Client: Which surface of the target, a PaaI family thioesterase from Moraxellaceae, does my 63-residue minibinder cover?

The target sequence is: MEENRPNNRAAHINQLILEGIPASNASGFRVDQVDLPTVTCILPFHAKQIRPGNTISGPTMMMLADAAMYALILALDDTQRMSVTQDLHIHFLARPAAAQDLQAIVTLVKQGRRSVVMRVDIYSVASESEKKLVAFATGTYALVI

The starting binder is: SIRDEFLEYFKALFPDARDFRYESTEDSFTFSARKGKLRLDVVMNFYDDGTISVSMTVYEIDE

Here is the predicted structure of the unmutated complex.
Amino acid sequence: MEENRPNNRAAHINQLILEGIPASNASGFRVDQVDLPTVTCILPFHAKQIRPGNTISGPTMMMLADAAMYALILALDDTQRMSVTQDLHIHFLARPAAAQDLQAIVTLVKQGRRSVVMRVDIYSVASESEKKLVAFATGTYALVI
Amino acid sequence: SIRDEFLEYFKALFPDARDFRYESTEDSFTFSARKGKLRLDVVMNFYDDGTISVSMTVYEIDE
């Protein structure tokens, strides 16, 4: 019961990601909540990402979608640290507002023996109660058997 | 440009890749690269309503 509390599961997965992908620490990416079949992830806005003409977030949102899918894989099975992206399909629906955090909500669609299909919704977060959908993705991870 | 930004992102995902090919039209951009037995295919589409789609697939090549 208590081992599945959102704080404990999210912290465990964040530690696995840090150990396997040390560069993720520099981005500030974190798993915020695990509530299967859904995982919520945050990519904080960093002031040093501000550039003249706005920091474009297309590749950043694609990276966020992929990291969120990986986090869901680990939440399903924490032995899958070597699982890999097979495909990722993303629609950029609106530009994120500058100086706002991004939130990715990844949801399990289909868990197969060799692969997992997921969807990711990416929000630009103005406040705890106000967010805007800026991208939508689907993707597949190949599992290690 | 946004096309160039994505190209740089995909090149960083596949360091030491080769056989780079890309094509650009008014409404699309495609990119592919190979690293060993793996191939990366990317298709970007630009829609009239201002949305953009990007599809990325990684798969093994039969040789």
């Amino acid at each position: 019961m208590e081992e599945n509390r959102p704080n404990n599961r999210a912290a465990h997965i964040n530690q696995l990601i840090l150990e396997g992908i040390p560069a993720s620490n520099a981005s500030g990416f974190r798993v915020d909540q695990v509530d299967l079949p859904t995982v919520t992830c945050i990519l904080p806005f960093h002031a040093k990402q501000i550039r003249p003409g706005n920091t474009i977030s297309g590749p950043t949102m694609m990276m966020l979608a992929d990291a969120a899918m990986y986090a869901l894989i680990l939440a399903l099975d924490d032995t899958q640290r070597m699982s890999v992206t097979q495909d990722l399909h993303i629609h950029f629906l609106a530009r994120p507002a500058a100086a706002q955090d991004l939130q990715a909500i990844v949801t399990l669609v289909k868990q197969g023996r060799r692969s997992v299909v997921m969807r990711v919704d990416i929000y630009s977060v103005a406040s705890e109660s106000e967010k805007k959908l800026v991208a939508f993705a689907t993707g597949t991870y190949a599992l290690v058997i | 440009s946004i096309r160039d930004e994505f190209l740089e992102y995909f090149k960083a995902l596949f360091p030491d890749a080769r056989d780079f090919r890309y094509e650009s039209t008014e409404d699309s951009f495609t990119f592919s690269a190979r690293k060993g037995k793996l191939r990366l295919d990317v298709v970007m589409n630009f829609y009239d309503d201002g949305t953009i789609s990007v599809s990325m697939t990684v798969y093994e090549i039969d040789e």

Consultant: It covers a strand, target T85 to F92, the loop residue L93, and a helical patch around G58, P59 and M62. The binder's fourth strand pairs with the target strand through backbone hydrogen bonds, while its first helix lies against the patch. All structures and binding effects here are computed predictions, not measurements. Each variant is compared with the working design, meaning the best binder so far, initially your starting sequence.

Client: Could you tell me whether the binder substitution S32→T tends to improve or spoil binding?

Consultant: It is predicted to do neither. Position 32 is on the binder's second strand, where neither serine nor threonine keeps up a contact with the target.

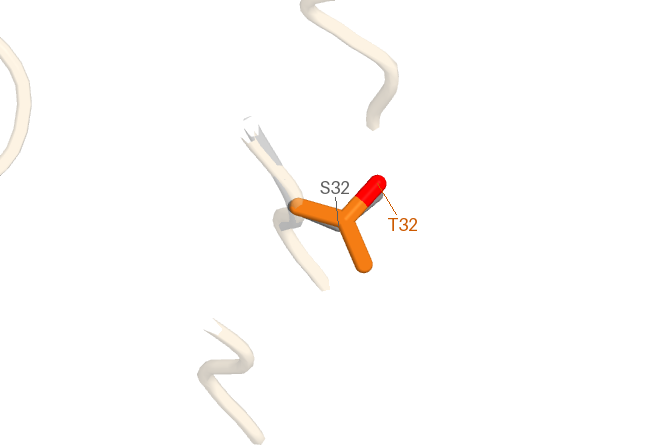
S32→T, with no target residue near enough to draw; close-ups show the old side chain in gray, the new one in orange and target residues in blue. The close-ups each come from a single predicted structure, whose polar contacts are dashed; the text goes by what most predictions agree on, which may be fewer bonds.

Client: How would S53→V change the interaction with the target?

Consultant: It likely wouldn't, according to the prediction. Serine and valine at this fourth-strand position both rest against target H91. Valine generally suits strands, but brings no evident advantage here, so serine stays.

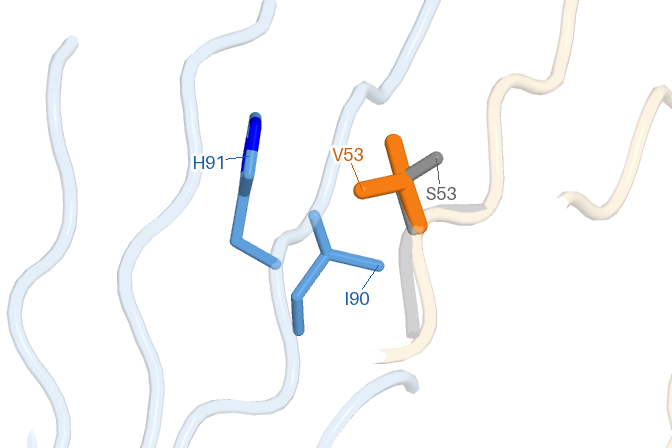
S53→V beside target I90 and H91.

Client: I'm tempted to drop F6→L with V54→I from the panel. Would I miss a better binder?

Consultant: No, drop it; predicted binding declines sharply. F6, on the binder's first helix, touches target G58, P59, M62 and F92, whereas leucine reaches only G58 and P59. On the fourth strand, isoleucine keeps valine's packing against target M62 and F92 and its backbone bond to I90. The lost reach of the ring is a plausible cause, though the two substitutions aren't separated.

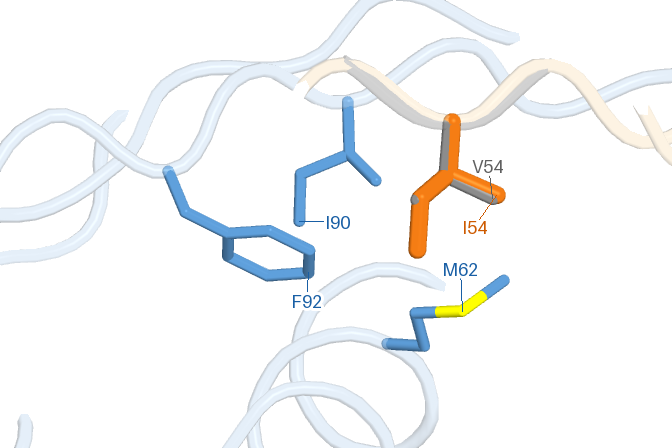
V54→I with target M62, I90 and F92.

Client: Does F6→E with I52→L tend to improve binding or spoil it?

Consultant: It spoils predicted binding badly. Glutamate only grazes target G58 and P59, and a charge probably suits this nonpolar patch poorly. Leucine at 52, on the fourth strand, retains both the packing and the backbone bond with target F92. Binder M56 also shifts its packing from target M62 to L88.

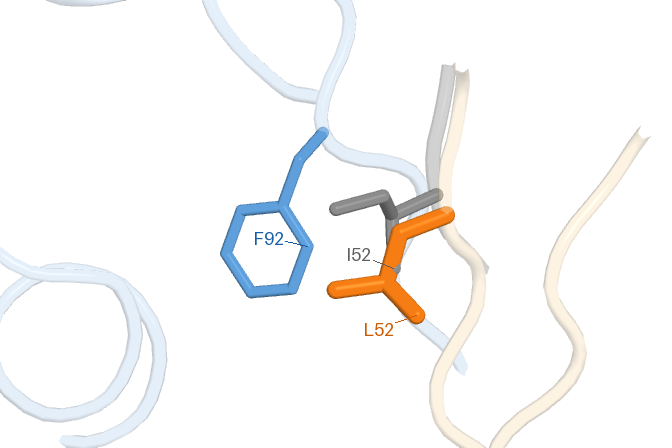
I52→L next to target F92.

Client: What would F6→D together with F10→L do to the interaction?

Consultant: It is expected to weaken it greatly. Both rings on the binder's first helix normally meet target M62, and removing them may strip away much of the helix's hydrophobic footing. The variant can't be placed reliably on the target, so its new contacts are unknown.

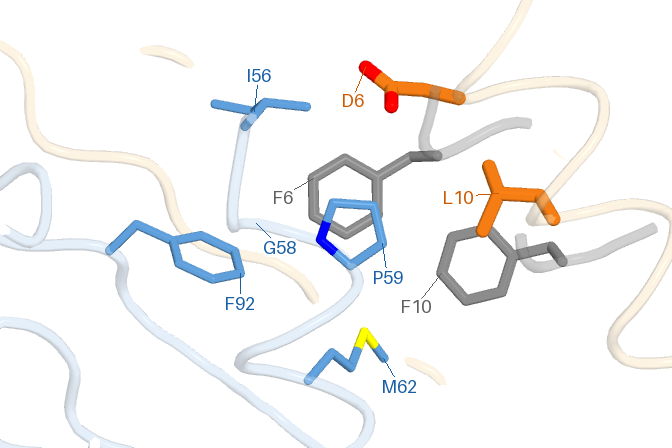
F6→D and F10→L, laid onto the earlier design's pose, with target I56, G58, P59, M62 and F92.

Client: Would leaving out F10→L on its own mean missing a better binder?

Consultant: No, leave it out; modelled binding declines. Leucine loses phenylalanine's steady contact with target M62, probably because it is shorter. Binder Y9 gains target M63 and binder M56 gains target L88, without making up the loss. The decline is smaller than with F6→D included, suggesting that the aspartate does harm of its own.

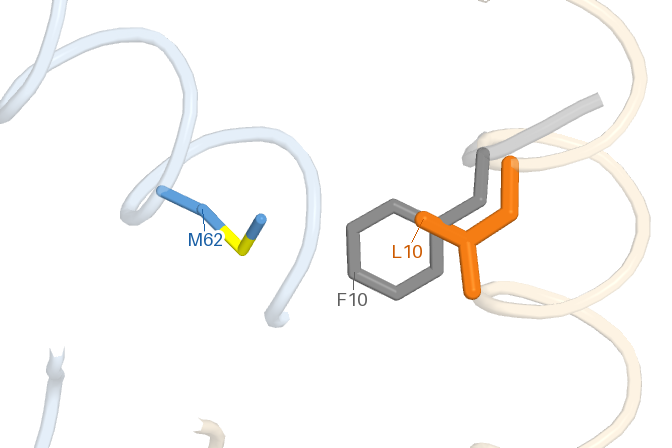
F10→L near target M62.

Client: Please tell me whether F6→K with I52→A helps or hurts binding.

Consultant: It hurts severely in the prediction. Lysine gives up the ring's packing and merely brushes target P59. Alanine keeps the backbone bond to target F92 but no longer packs against it, and binder M56 loses target M62. Variants with either charge at position 6 fare poorly, which hints that the patch favors a nonpolar partner.

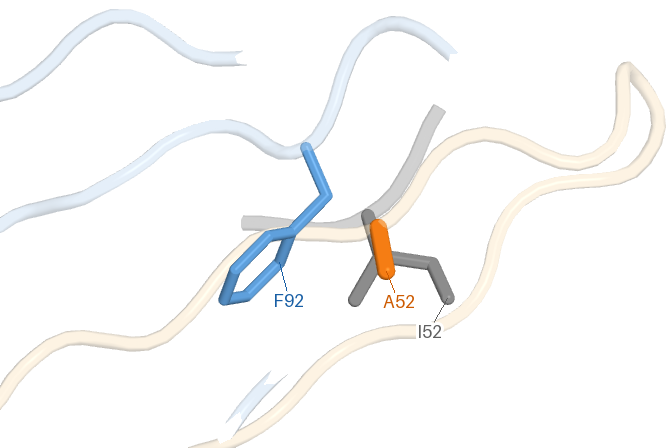
I52→A beside target F92.

Client: How would F6→L combined with M56→T affect the interaction?

Consultant: It would weaken it considerably, as modelled. Leucine now touches only target P59. On the fourth strand, threonine keeps the backbone pairing with target L88 and adds a hydrogen bond to that residue's backbone, but lacks methionine's contact with target M62. Both substitutions uncover M62, so either could contribute.

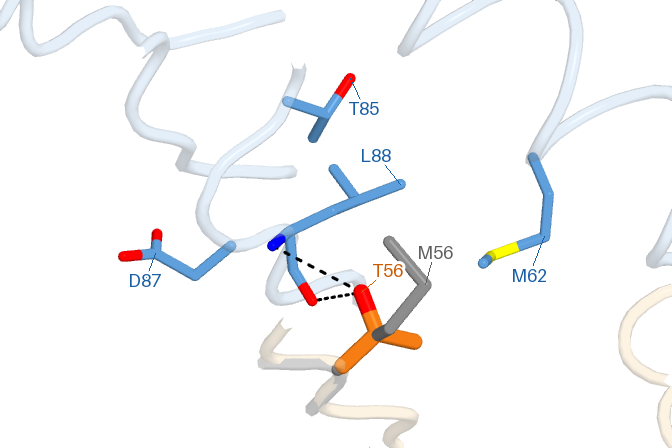
M56→T with target M62, T85, D87 and L88.

Client: If I drop F6→L with V54→N, am I passing up a better binder?

Consultant: No; computed binding falls steeply. With no dependable placement for this variant, I can only reason from the original contacts. Binder F6 and V54 both lie against target M62 and F92, and a smaller side chain paired with a polar amide probably covers that greasy surface poorly.

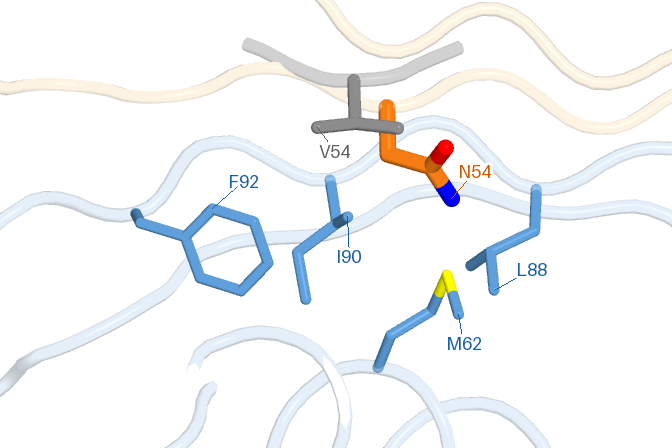
V54→N with target M62, L88, I90 and F92.

Client: Could you say whether I52→M tends to improve or spoil binding?

Consultant: It is predicted to improve it, and this variant becomes the working design. Like isoleucine, methionine packs against target F92 and bonds to its backbone. Elsewhere, binder M56 picks up target T85. A flexible, unbranched chain may settle better against the ring, although the unchanged partner at position 52 leaves that uncertain.

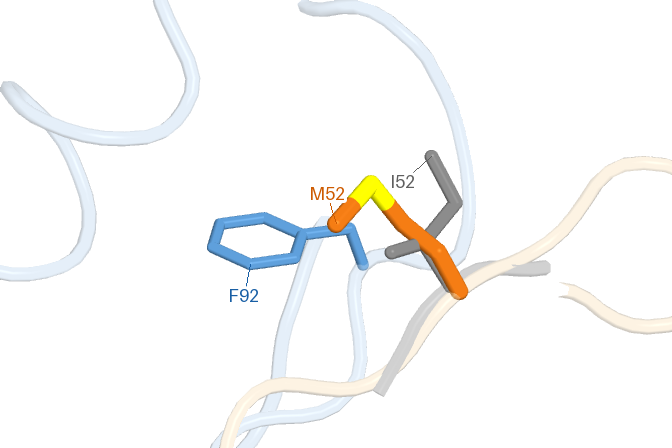
I52→M next to target F92.

Client: With M52 in the binder, how would E5→D plus D16→G change the interaction?

Consultant: Little change is expected, so neither is carried forward. In the first helix, glutamate skims target S57 and P59, while aspartate packs against P59 and forms a salt bridge with target R51. Binder position 16, in a loop, has no lasting contact either way. The salt bridge may earn little because water competes for both charges.

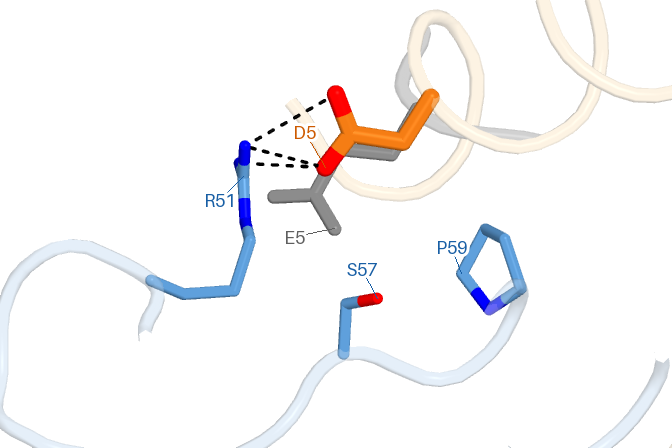
E5→D with target R51, S57 and P59.

Client: I'm inclined to skip E5→G with S55→H. Would that cost me a better binder?

Consultant: No, it is predicted to bind about the same. Glycine makes only glancing contact with target P59. On the fourth strand, histidine still leans on target H89, but trades serine's hydrogen bond to H89 for one to target D87. Binder T57 also bonds to D87. These rearranged polar contacts bring no apparent net gain, and the working design stands.

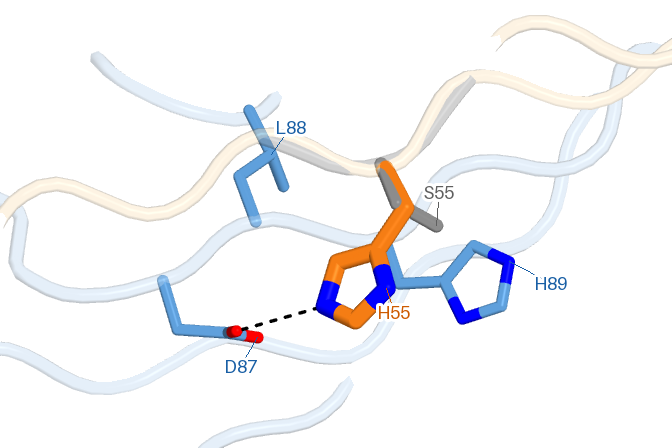
S55→H beside target D87, L88 and H89.

Client: Is F6→W with V54→T likely to improve binding or spoil it?

Consultant: The prediction is that it spoils it. Tryptophan retains all of phenylalanine's partners. Threonine keeps target M62 and the backbone bond to I90, but loses F92. A hydroxyl in this nonpolar spot may be responsible, or the larger ring may fit less well; this pair can't distinguish them.

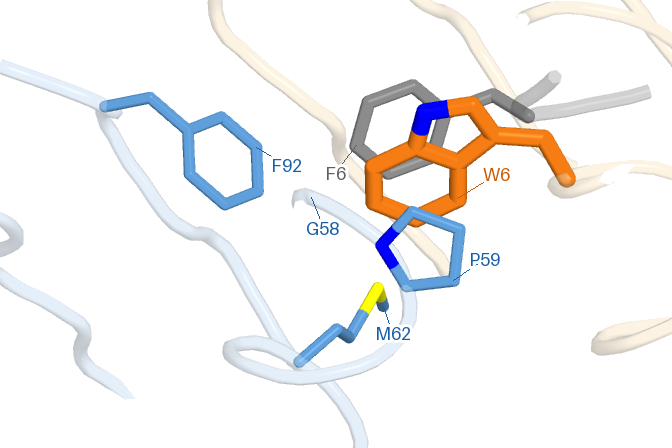
F6→W with target G58, P59, M62 and F92.

Client: How would S32→T affect the interaction in the current working design?

Consultant: Again, it likely wouldn't change predicted binding. Neither side chain engages the target steadily from the second strand, so serine remains.

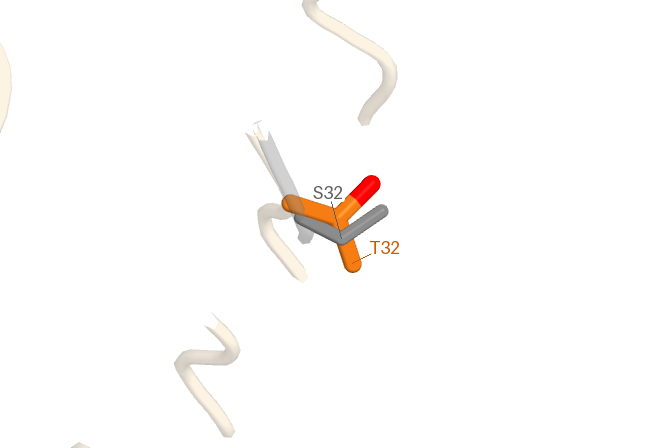
S32→T, with no target residue close enough to show.

Client: I'm tempted to drop A33→L with T57→R. Would I be missing a better binder?

Consultant: Yes, keep it; it is predicted to bind better, and both substitutions join M52 in the working design. On the fourth strand, arginine lies against target D87, as threonine does. Its positive charge may complement that aspartate, though no salt bridge is evident. Binder position 33, on the second strand, has no steady contact before or after, but leucine could influence the binder's own packing. Binder M56 also moves from target T85 to L88. Neither substitution can take the credit alone.

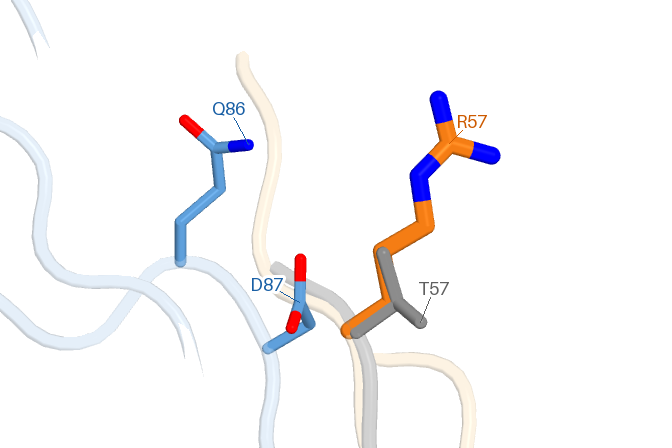
T57→R beside target Q86 and D87.

Client: I'd like to know whether F10→W tends to improve or spoil binding.

Consultant: It tends to spoil modelled binding. Tryptophan still touches target M62, but binder V54 and M56 both lose their contact with it, perhaps displaced by the bulkier ring. Since leucine also does worse here, phenylalanine seems the best fit in size and shape among the three.

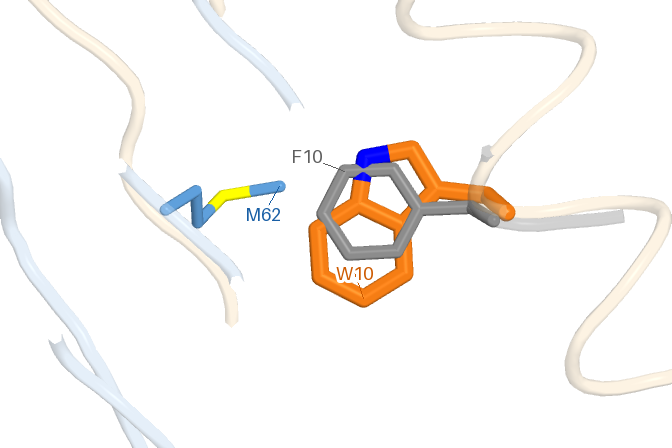
F10→W near target M62.

Client: How would the reversal M52→I change the interaction?

Consultant: It is predicted to weaken it, so methionine stays. Isoleucine keeps the packing and backbone bond with target F92, while binder Y9 loses target M63. The contacts at position 52 don't explain the difference, but the preference for methionine now holds in two backgrounds.

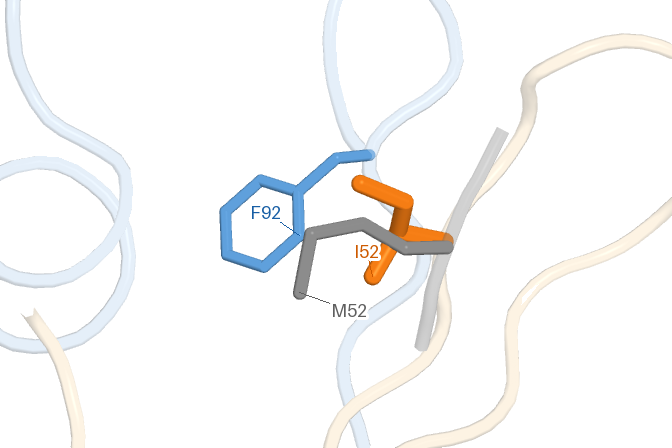
M52→I next to target F92.

Client: Suppose I take T25→S off the panel. Do I lose a better binder?

Consultant: No, computed binding is about the same. This position is on the binder's first strand, and neither residue has a persistent target contact. Threonine is retained.

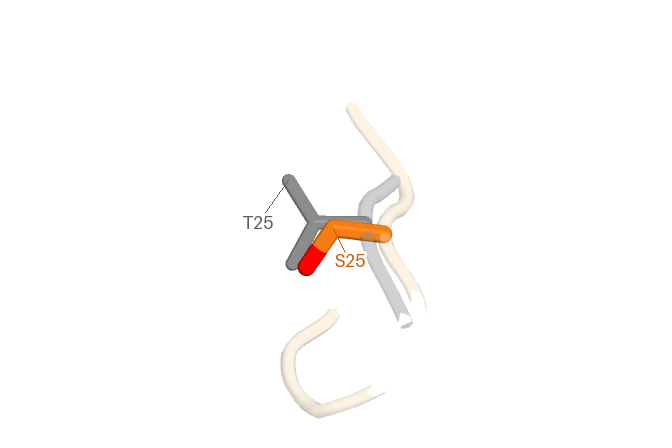
T25→S, with no target residue within drawing range.

Client: Does V58→I tend to help binding or harm it?

Consultant: It seems to do neither in the prediction. Both residues link the fourth strand to target Q86 through a backbone hydrogen bond, which presumably gains nothing from a larger side chain. Valine stays.

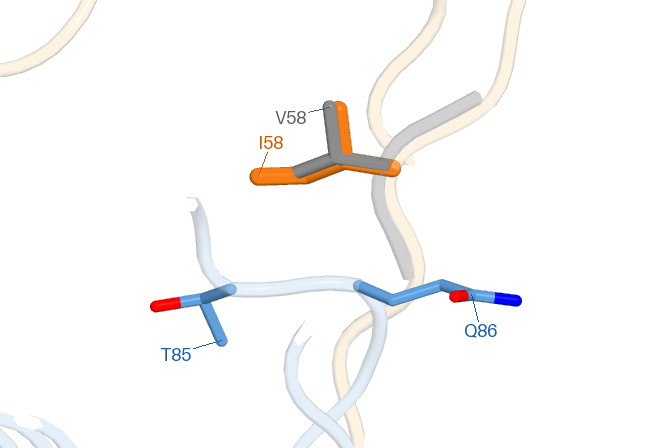
V58→I beside target T85 and Q86.

Client: Which design comes out best overall?

Consultant: The one carrying A33→L, I52→M and T57→R. It is predicted to bind far better than the start, and its interface is modelled with confidence.

Its sequence is: SIRDEFLEYFKALFPDARDFRYESTEDSFTFSLRKGKLRLDVVMNFYDDGTMSVSMRVYEIDE

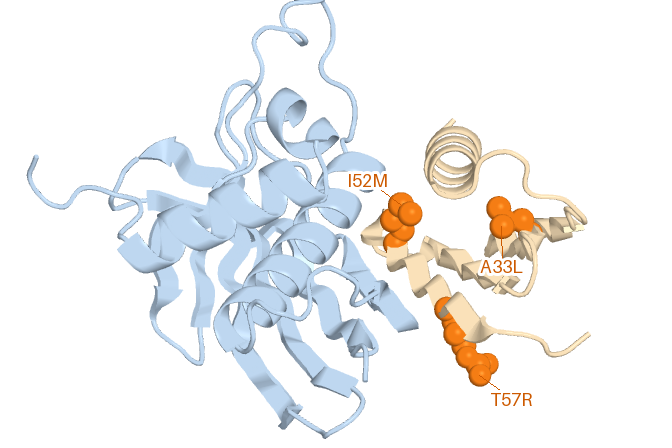
The whole final complex, with the target in pale blue, the binder in pale orange and side chains that differ from the start as orange spheres.

Client: So what does this target want from a binder?

Consultant: The predictions favor a paired strand backed by well-fitted nonpolar side chains. Binder M52, V54, M56 and V58 make backbone hydrogen bonds to target F92, I90, L88 and Q86, respectively. Binder F6, F10, V54 and M56 gather around target M62, binder F6, M52 and V54 cover target F92, and binder Y9 rests on target P59 and M63.

On the binder, the clearest preferences are methionine over isoleucine at 52, and phenylalanine over leucine or tryptophan at 10. The predictions also favor keeping phenylalanine at 6, valine at 54 and methionine at 56, though that evidence comes from paired substitutions. Arginine at 57, facing target D87, is favored together with leucine at 33. Binder positions 5, 16, 25, 32, 53, 55 and 58 tolerate the substitutions tried, and added polar contacts don't guarantee a gain. For predicted binding, avoid putting charged or polar groups against target M62 and F92, and avoid shrinking or enlarging the binder's rings that cover them.